Designing a nanobody against an mRNA interferase

The target was an mRNA interferase from Bacteroidota, a type of enzyme that cleaves messenger RNA, and its sequence may represent one domain of the protein. The site lay across several strands and their adjoining loops.

Target sequence: MVKQYDVYWVDLNPTIGAEMQKIRPCVIVSPKELNIHLDTVIIIPITSAIHGYPYRVGCQLMDRDGEIATDQIRTIDKRRLKSRIATLTTDEIAKLQDILHQMFCE

Starting nanobody: QVQLVESGGGLVQAGGSLRLSCTASGRTSSLYSMAWFRQAPGKEREFLATVDVSSGSTYYMDSVKGRFTISRDKGKNTVYLQMDSLKPEDTAVYYCTASKTDDFLFDYWGQGTQVTVSS

In silico complex, binder last:
């Protein structure tokens, strides 16, 4: 069962332009009700290349600093999900929720 | 352009050990990290361990922590995976990978080497 705020290795090939490529960690942001019923999930990729762009959210992954690249949010087929890495912490989830609210609801 | 070649796979009895090697060639001067993944029959690719090229720091998934050790040769672009206390569930194709742009993105993949652990 794919759970909201779990982080997975995701195969994002093929990609175009400035999109984040190849296999990388992504956090699941689609809610449980969609994850149960759909063949797709909504994800946000995570990078270790910290740029501090607006709306990006800091996190820890594999004992390293990461940045949740909310500007790269997208829907993918569940078959692109590989293995699970971790789950975001409560504090990381709260920050992400606040930022997503700002991006889409304000 | 980076090429990765794995070696050291084979058949081993449960409880045994194997050492995998991976040599990177080509434009290797800008690699950030190297890592190992595996793929068992009928399963998705699974991340195992990574080593940062600059600092040498490592990270392991819990499923292999304490049994597998990733290391690299400082003088060469070679990474190793020492696999001890092998179990039948470790049977898989093992892939060497390398990242060019950040520690989380693995741009380059080897062809894979088969490891088979018999009970």
């Amino acid at each position: 069962m794919v759970k909201q705020y779990d982080v997975y290795w995701v195969d994002l090939n093929p990609t175009i332009g400035a999109e984040m490529q190849k296999i990388r960690p992504c956090v699941i942001v689609s809610p449980k009700e969609l994850n149960i019923h759909l063949d797709t999930v909504i994800i946000i990729p995570i990078t270790s290349a910290i740029h501090g762009y607006p709306y990006r959210v800091g996190c820890q992954l594999m004992d390293r600093d990461g940045e949740i690249a909310t500007d790269q949010i997208r829907t993918i087929d569940k078959r692109r999900l590989k293995s699970r890495i971790a789950t975001l912490t409560t504090d990381e989830i709260a920050k992400l929720q606040d930022i997503l609210h700002q991006m889409f609801c304000e | 352009q980076v090429q990765l070649v794995e070696s050291g796979g084979g058949l081993v009895q449960a409880g045994g050990s194997l050492r995998l090697s991976c040599t990177a060639s080509g434009r290797t001067s800008s690699l950030y990290s190297m890592a190992w993944f595996r793929q068992a029959p009928g399963k998705e690719r699974e991340f195992l361990a990574t080593v940062d090229v600059s600092s040498g720091s490592t990270y392991y998934m819990d499923s292999v922590k304490g049994r597998f050790t990733i290391s690299r040769d400082k003088g060469k672009n070679t990474v190793y995976l020492q696999m001890d206390s092998l179990k039948p569930e470790d049977t898989a194709v093992y892939y060497c990978t390398a990242s060019k742009t950040d520690d989380f993105l693995f741009d380059y993949w080897g062809q894979g080497t088969q490891v088979t652990v018999s009970s």

Residues are numbered sequentially along each chain, without an antibody numbering scheme. All structures were computed, and every binding outcome is a prediction from the modeled interface rather than a measurement.

The target's site combined nonpolar residues (W9, I23, P25, I46, L61, M62) with polar T47 and S48 and basic K22, R24, R64 and K82. The starting nanobody, which served as the initial running best, met it with its CDR3 loop, part of CDR2 and several framework residues.

The first variant changed D to E at position 103 in CDR3 and was predicted to bind far better than the start. Both residues made a backbone hydrogen bond to target S48 and a salt bridge with target R64, while packing shifted from R64 to S48. The longer glutamate may have reached the arginine more comfortably, though such similar contacts hardly explain so large a gain. This became the running best.

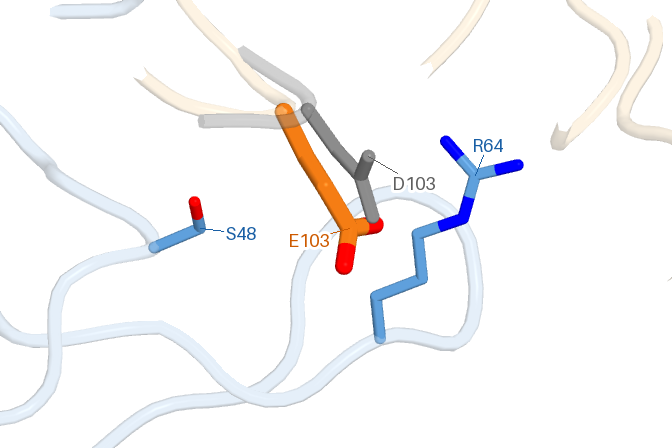
D to E at position 103 beside target S48 and R64, with the old side chain gray, the new one orange and target residues blue. These views use one predicted model apiece and draw its polar contacts as dashes; a bond that most other predictions lack is treated as absent in the text.

Changing F to W at position 104 in CDR3 reduced predicted binding. Tryptophan occupied the same pocket as phenylalanine, lined by target P25, I46, T47, S48, L61, M62, R64 and G66. Nearby, however, binder D102 lost its hydrogen bonds to S48 and its packing on T47, suggesting that the larger ring disturbed the loop. F104 stayed.

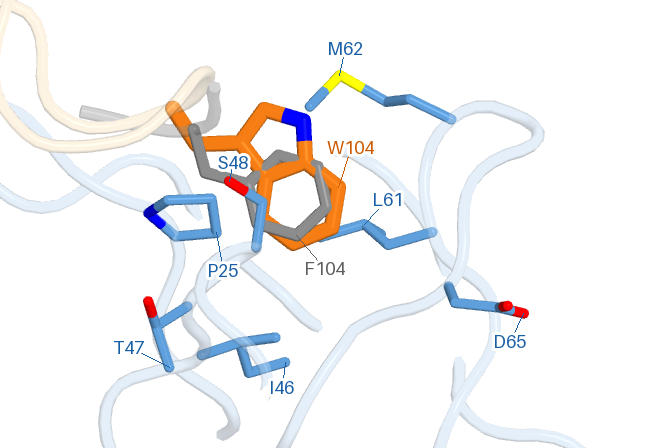
F to W at position 104, with target residues including P25, I46 and M62.

The mutation of F to L at position 106, also in CDR3, improved predicted binding. Leucine kept the packing on target W9 and the backbone hydrogen bond with target I23, and now packed on I23 too. Binder F47, T50 and D52 gained contacts with target I85, M62 and R64, respectively, although the links to target K82 and Q21 were lost. The smaller, flexible side chain may have let the surfaces settle together. It was carried forward.

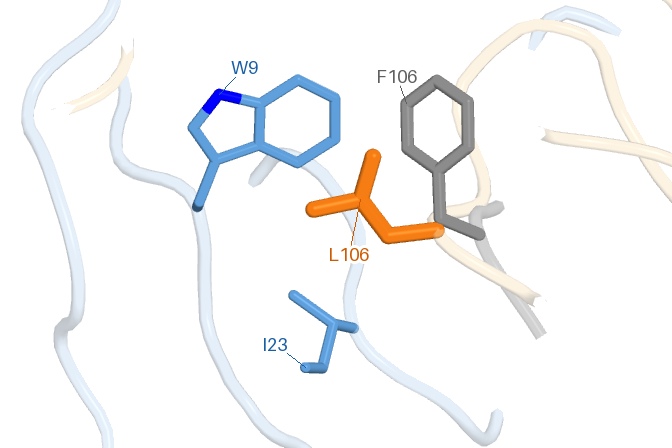
F to L at position 106, with target W9 and I23.

With F to H at position 104, the design came out behind the running best in the prediction. Histidine touched target W9 and held on to P25, M62 and R64, but gave up I46, T47, S48, L61 and G66. Despite new contacts elsewhere, the smaller, more polar ring seemed to fill the pocket poorly, and it was dropped.

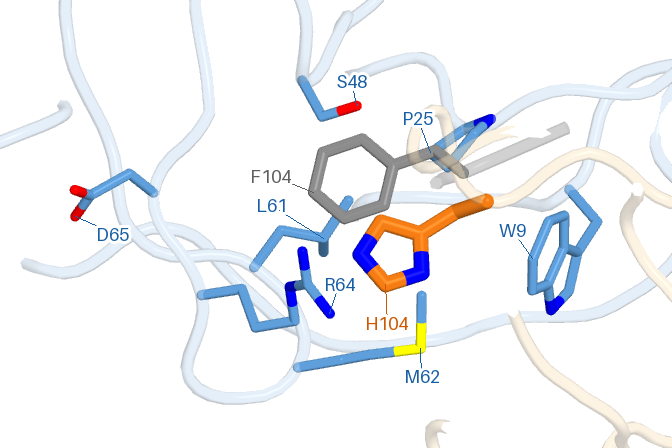
F to H at position 104, with target residues including W9, P25 and M62.

Replacing D with T at position 102 in CDR3 was predicted to impair binding. Aspartate had hydrogen-bonded to target T47 and to the side chain and backbone of S48, whereas threonine bonded to S48 and R64 through its own backbone. Binder E103 gained a hydrogen bond to T47, but both it and D52 lost their salt bridges with R64. The carboxylate probably organized this polar network, and D102 was retained.

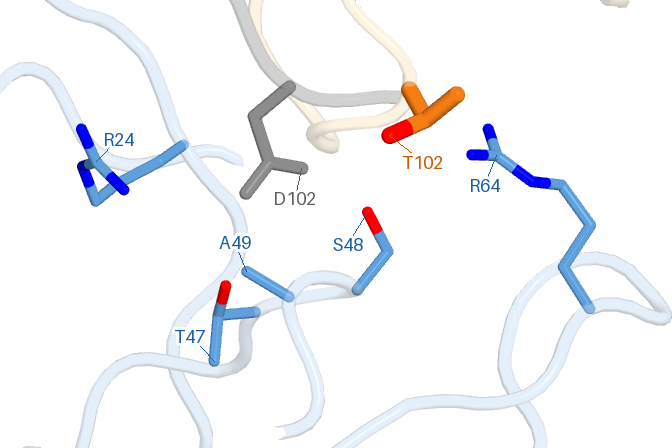
D to T at position 102, with target residues including T47, S48 and R64.

The variant with L to V at position 106 was expected to be a much weaker binder. Valine preserved the contacts with target W9 and I23, so these alone did not explain the drop. Elsewhere, the salt bridge to target K82 returned, but the binder lost contacts with I85 and M62. The shorter, beta-branched side chain may have changed how the nanobody sat, and leucine was kept.

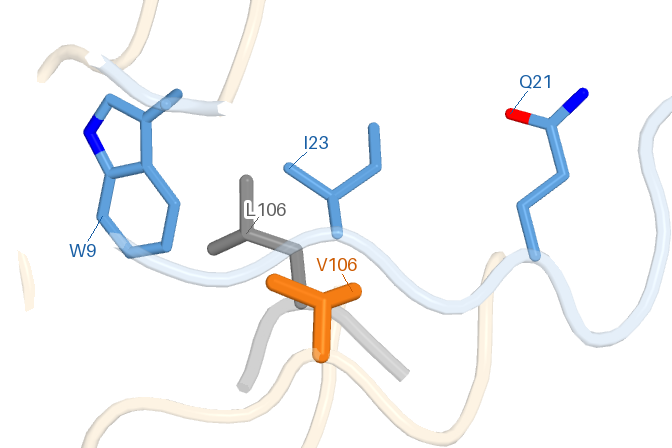
L to V at position 106, with target W9, Q21 and I23.

The change of D to G at position 107 in CDR3 was predicted to improve binding. It removed a salt bridge with target K22, leaving glycine only grazing Q21 and K22. Binder F37 now packed on target I23, and binder E44 and D102 formed salt bridges with target K82 and R24, while contacts with I85 and G66 were lost. Glycine's backbone freedom may have been worth more than the original charge pair. This became the running best.

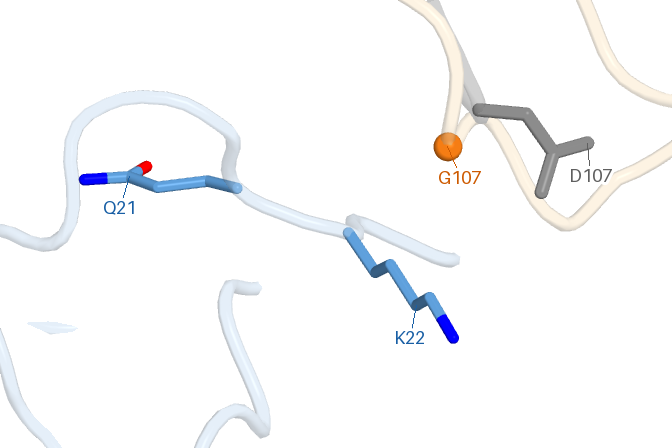
D to G at position 107, with target Q21 and K22.

Predicted binding fell with L to A at position 105 in CDR3. Leucine had packed on target R24, whose long side chain offers a nonpolar flank, and alanine scarcely reached it. Binder F37 also lost its packing on target I23, and D102 its hydrogen bonds to S48. Leucine, which apparently helped brace the loop, remained.

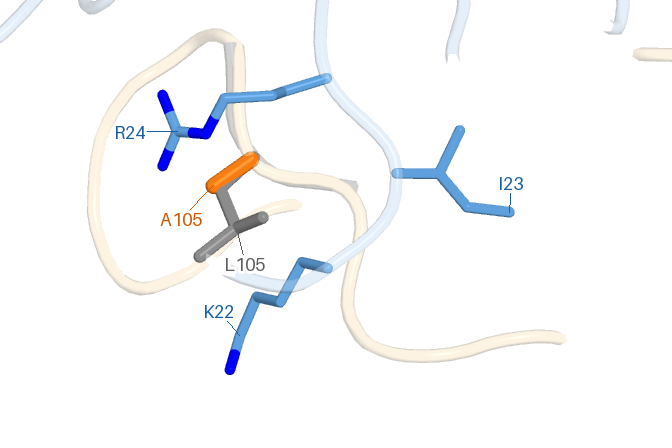
L to A at position 105, with target K22, I23 and R24.

Substituting D with F at position 102 was predicted to impair binding severely. No reliable pose emerged, so the new contacts were unknown. A phenyl ring could supply neither aspartate's salt bridge with target R24 nor its side-chain hydrogen bonds to T47 and S48, a likely reason for the decline. The mutation was discarded.

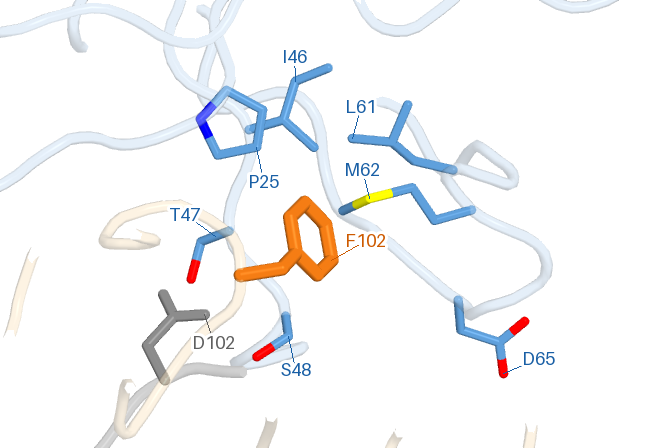
D to F at position 102, laid onto the earlier design's pose, with target residues including I46, T47 and S48.

A variant carrying L to E at position 106 came out far behind in the prediction, and its placement on the target was uncertain. Leucine had rested against target W9 and I23, where burying a charge would probably be costly. The running best stood.

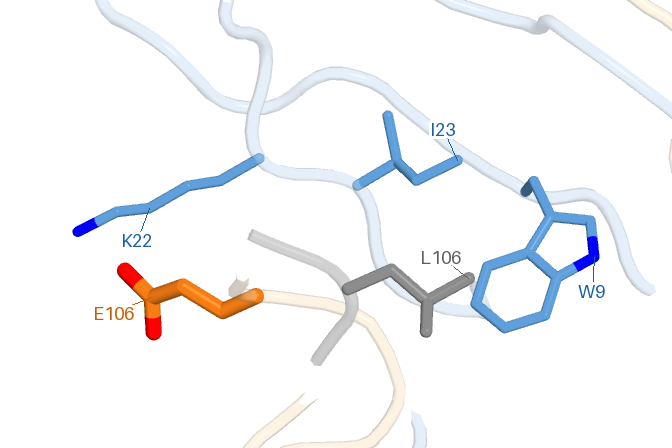
L to E at position 106, laid onto the earlier design's pose, with target W9, K22 and I23.

Mutating F to P at position 104 greatly reduced predicted binding and left no dependable model of the complex. Proline lacks the reach of the ring that had spanned the pocket from target P25 to M62, and its rigid backbone may also have distorted CDR3. It was set aside.

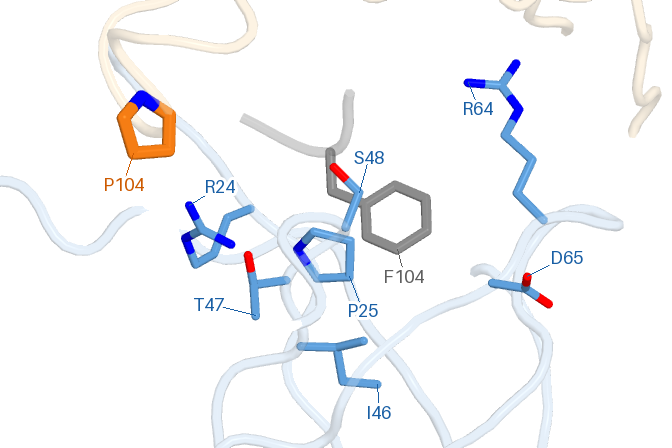
F to P at position 104, laid onto the earlier design's pose, with target residues including P25, I46 and T47.

The design with L to F at position 105 was predicted to bind worse. Phenylalanine still packed on target R24, and contacts with I85 and G66 returned. However, binder D102 lost hydrogen bonds to target T47 and the S48 backbone, and E44 lost its salt bridge with K82. Together with the alanine result, this suggested that an intermediate size fitted best, and L105 stayed.

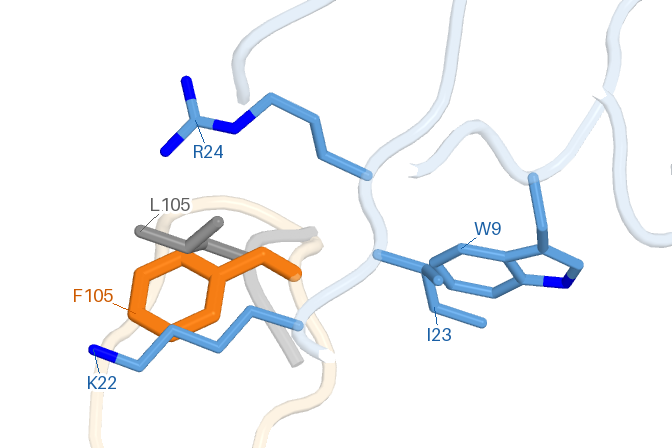
L to F at position 105, with target residues including I23 and R24.

With F to R at position 104, a far weaker binder was expected. The pose could not be established, but arginine would presumably have brought a positive charge into a largely nonpolar pocket bordered by target R64. It was not adopted.

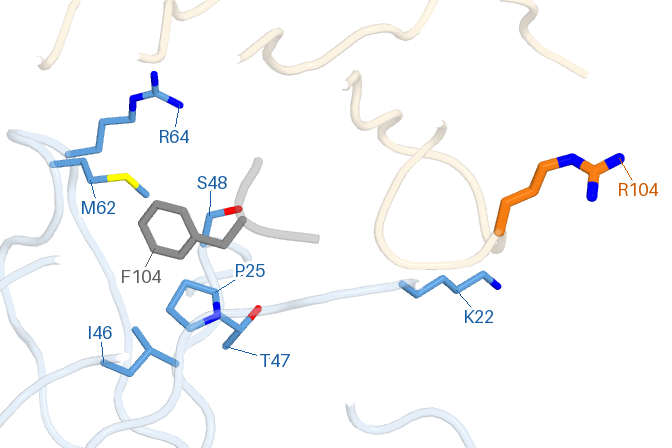
F to R at position 104, laid onto the earlier design's pose, with target residues including I46, M62 and R64.

Exchanging F for V at position 104 sharply reduced predicted binding, again without a trustworthy pose. Valine is nonpolar but probably too short to reach target I46, L61 and M62 together, implying that hydrophobicity alone was insufficient. Phenylalanine was retained.

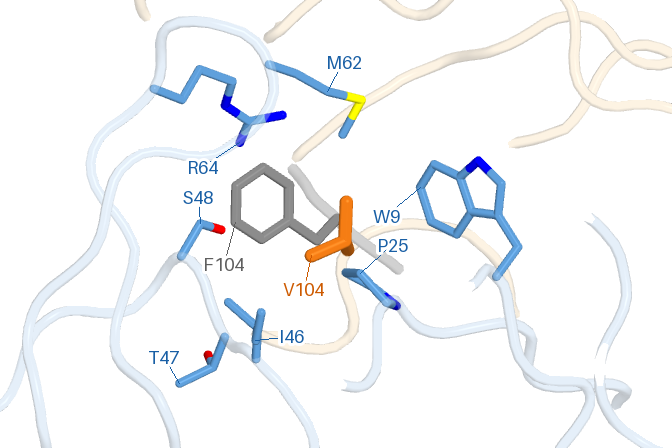
F to V at position 104, with target residues including P25, I46 and M62.

The mutation of F to T at position 104 was predicted to bind much worse, and its pose was likewise unresolved. Threonine would probably underfill the pocket as valine would, while adding a hydroxyl in need of a partner. The running best was unchanged.

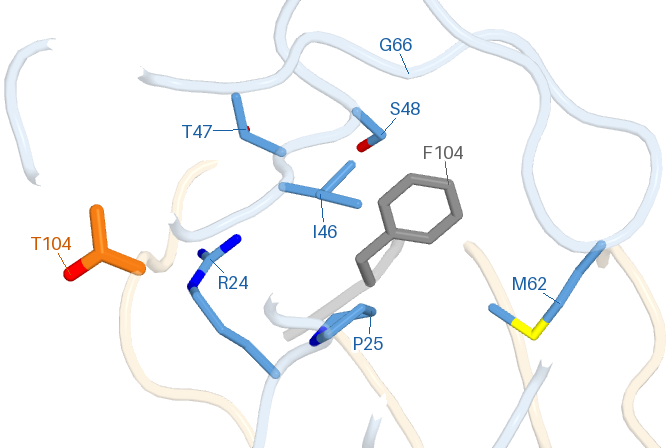
F to T at position 104, laid onto the earlier design's pose, with target residues including P25, I46 and M62.

Changing D to Y at position 52 in CDR2 put the design ahead in the prediction. In the running best, aspartate had made only marginal contact with target R64. Tyrosine packed on that arginine and hydrogen-bonded to the backbone of target M62, while binder S55 gained a hydrogen bond to R64. A long aromatic side chain with a polar tip appeared to suit this edge of the site, and it was kept.

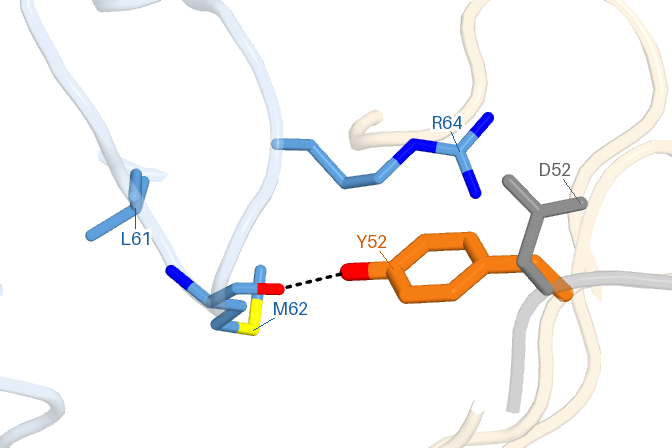
D to Y at position 52, with target L61, M62 and R64.

The best design overall therefore carried Y52, E103, L106 and G107. It had a confidently modeled interface and was predicted to bind far better than the start.

Final nanobody: QVQLVESGGGLVQAGGSLRLSCTASGRTSSLYSMAWFRQAPGKEREFLATVYVSSGSTYYMDSVKGRFTISRDKGKNTVYLQMDSLKPEDTAVYYCTASKTDEFLLGYWGQGTQVTVSS

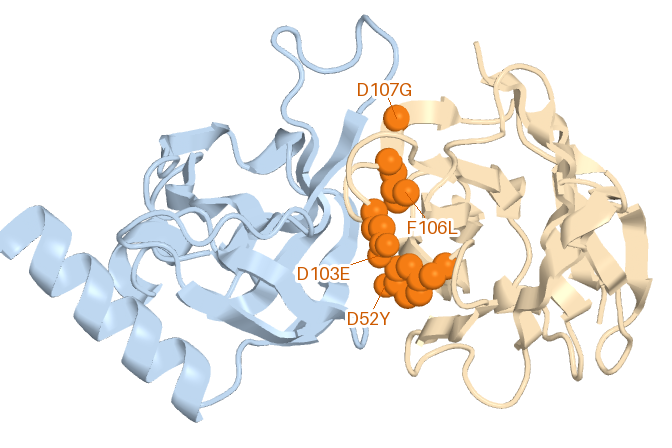
The final complex, with the target pale blue, the binder pale orange and side chains that differ from the start as orange spheres.

For this target, the predictions favored an interface centered on CDR3. Binder position 104 needed phenylalanine in the pocket around target P25, I46, L61 and M62, and every larger, smaller or more polar replacement tried fell behind. Acidic residues flanked the ring: D102 for target R24, T47 and S48, and E103 for R64. Leucine was preferred at 105 against R24 and at 106 against W9 and I23, glycine at 107, and tyrosine at 52 beside M62 and R64. Binder framework residues F37, F47 and W109 added packing around target W9, I23 and M62, although they were never varied. The predictions argued against removing the acid at 102, against shrinking or enlarging either leucine, and against placing charge at 104 or 106.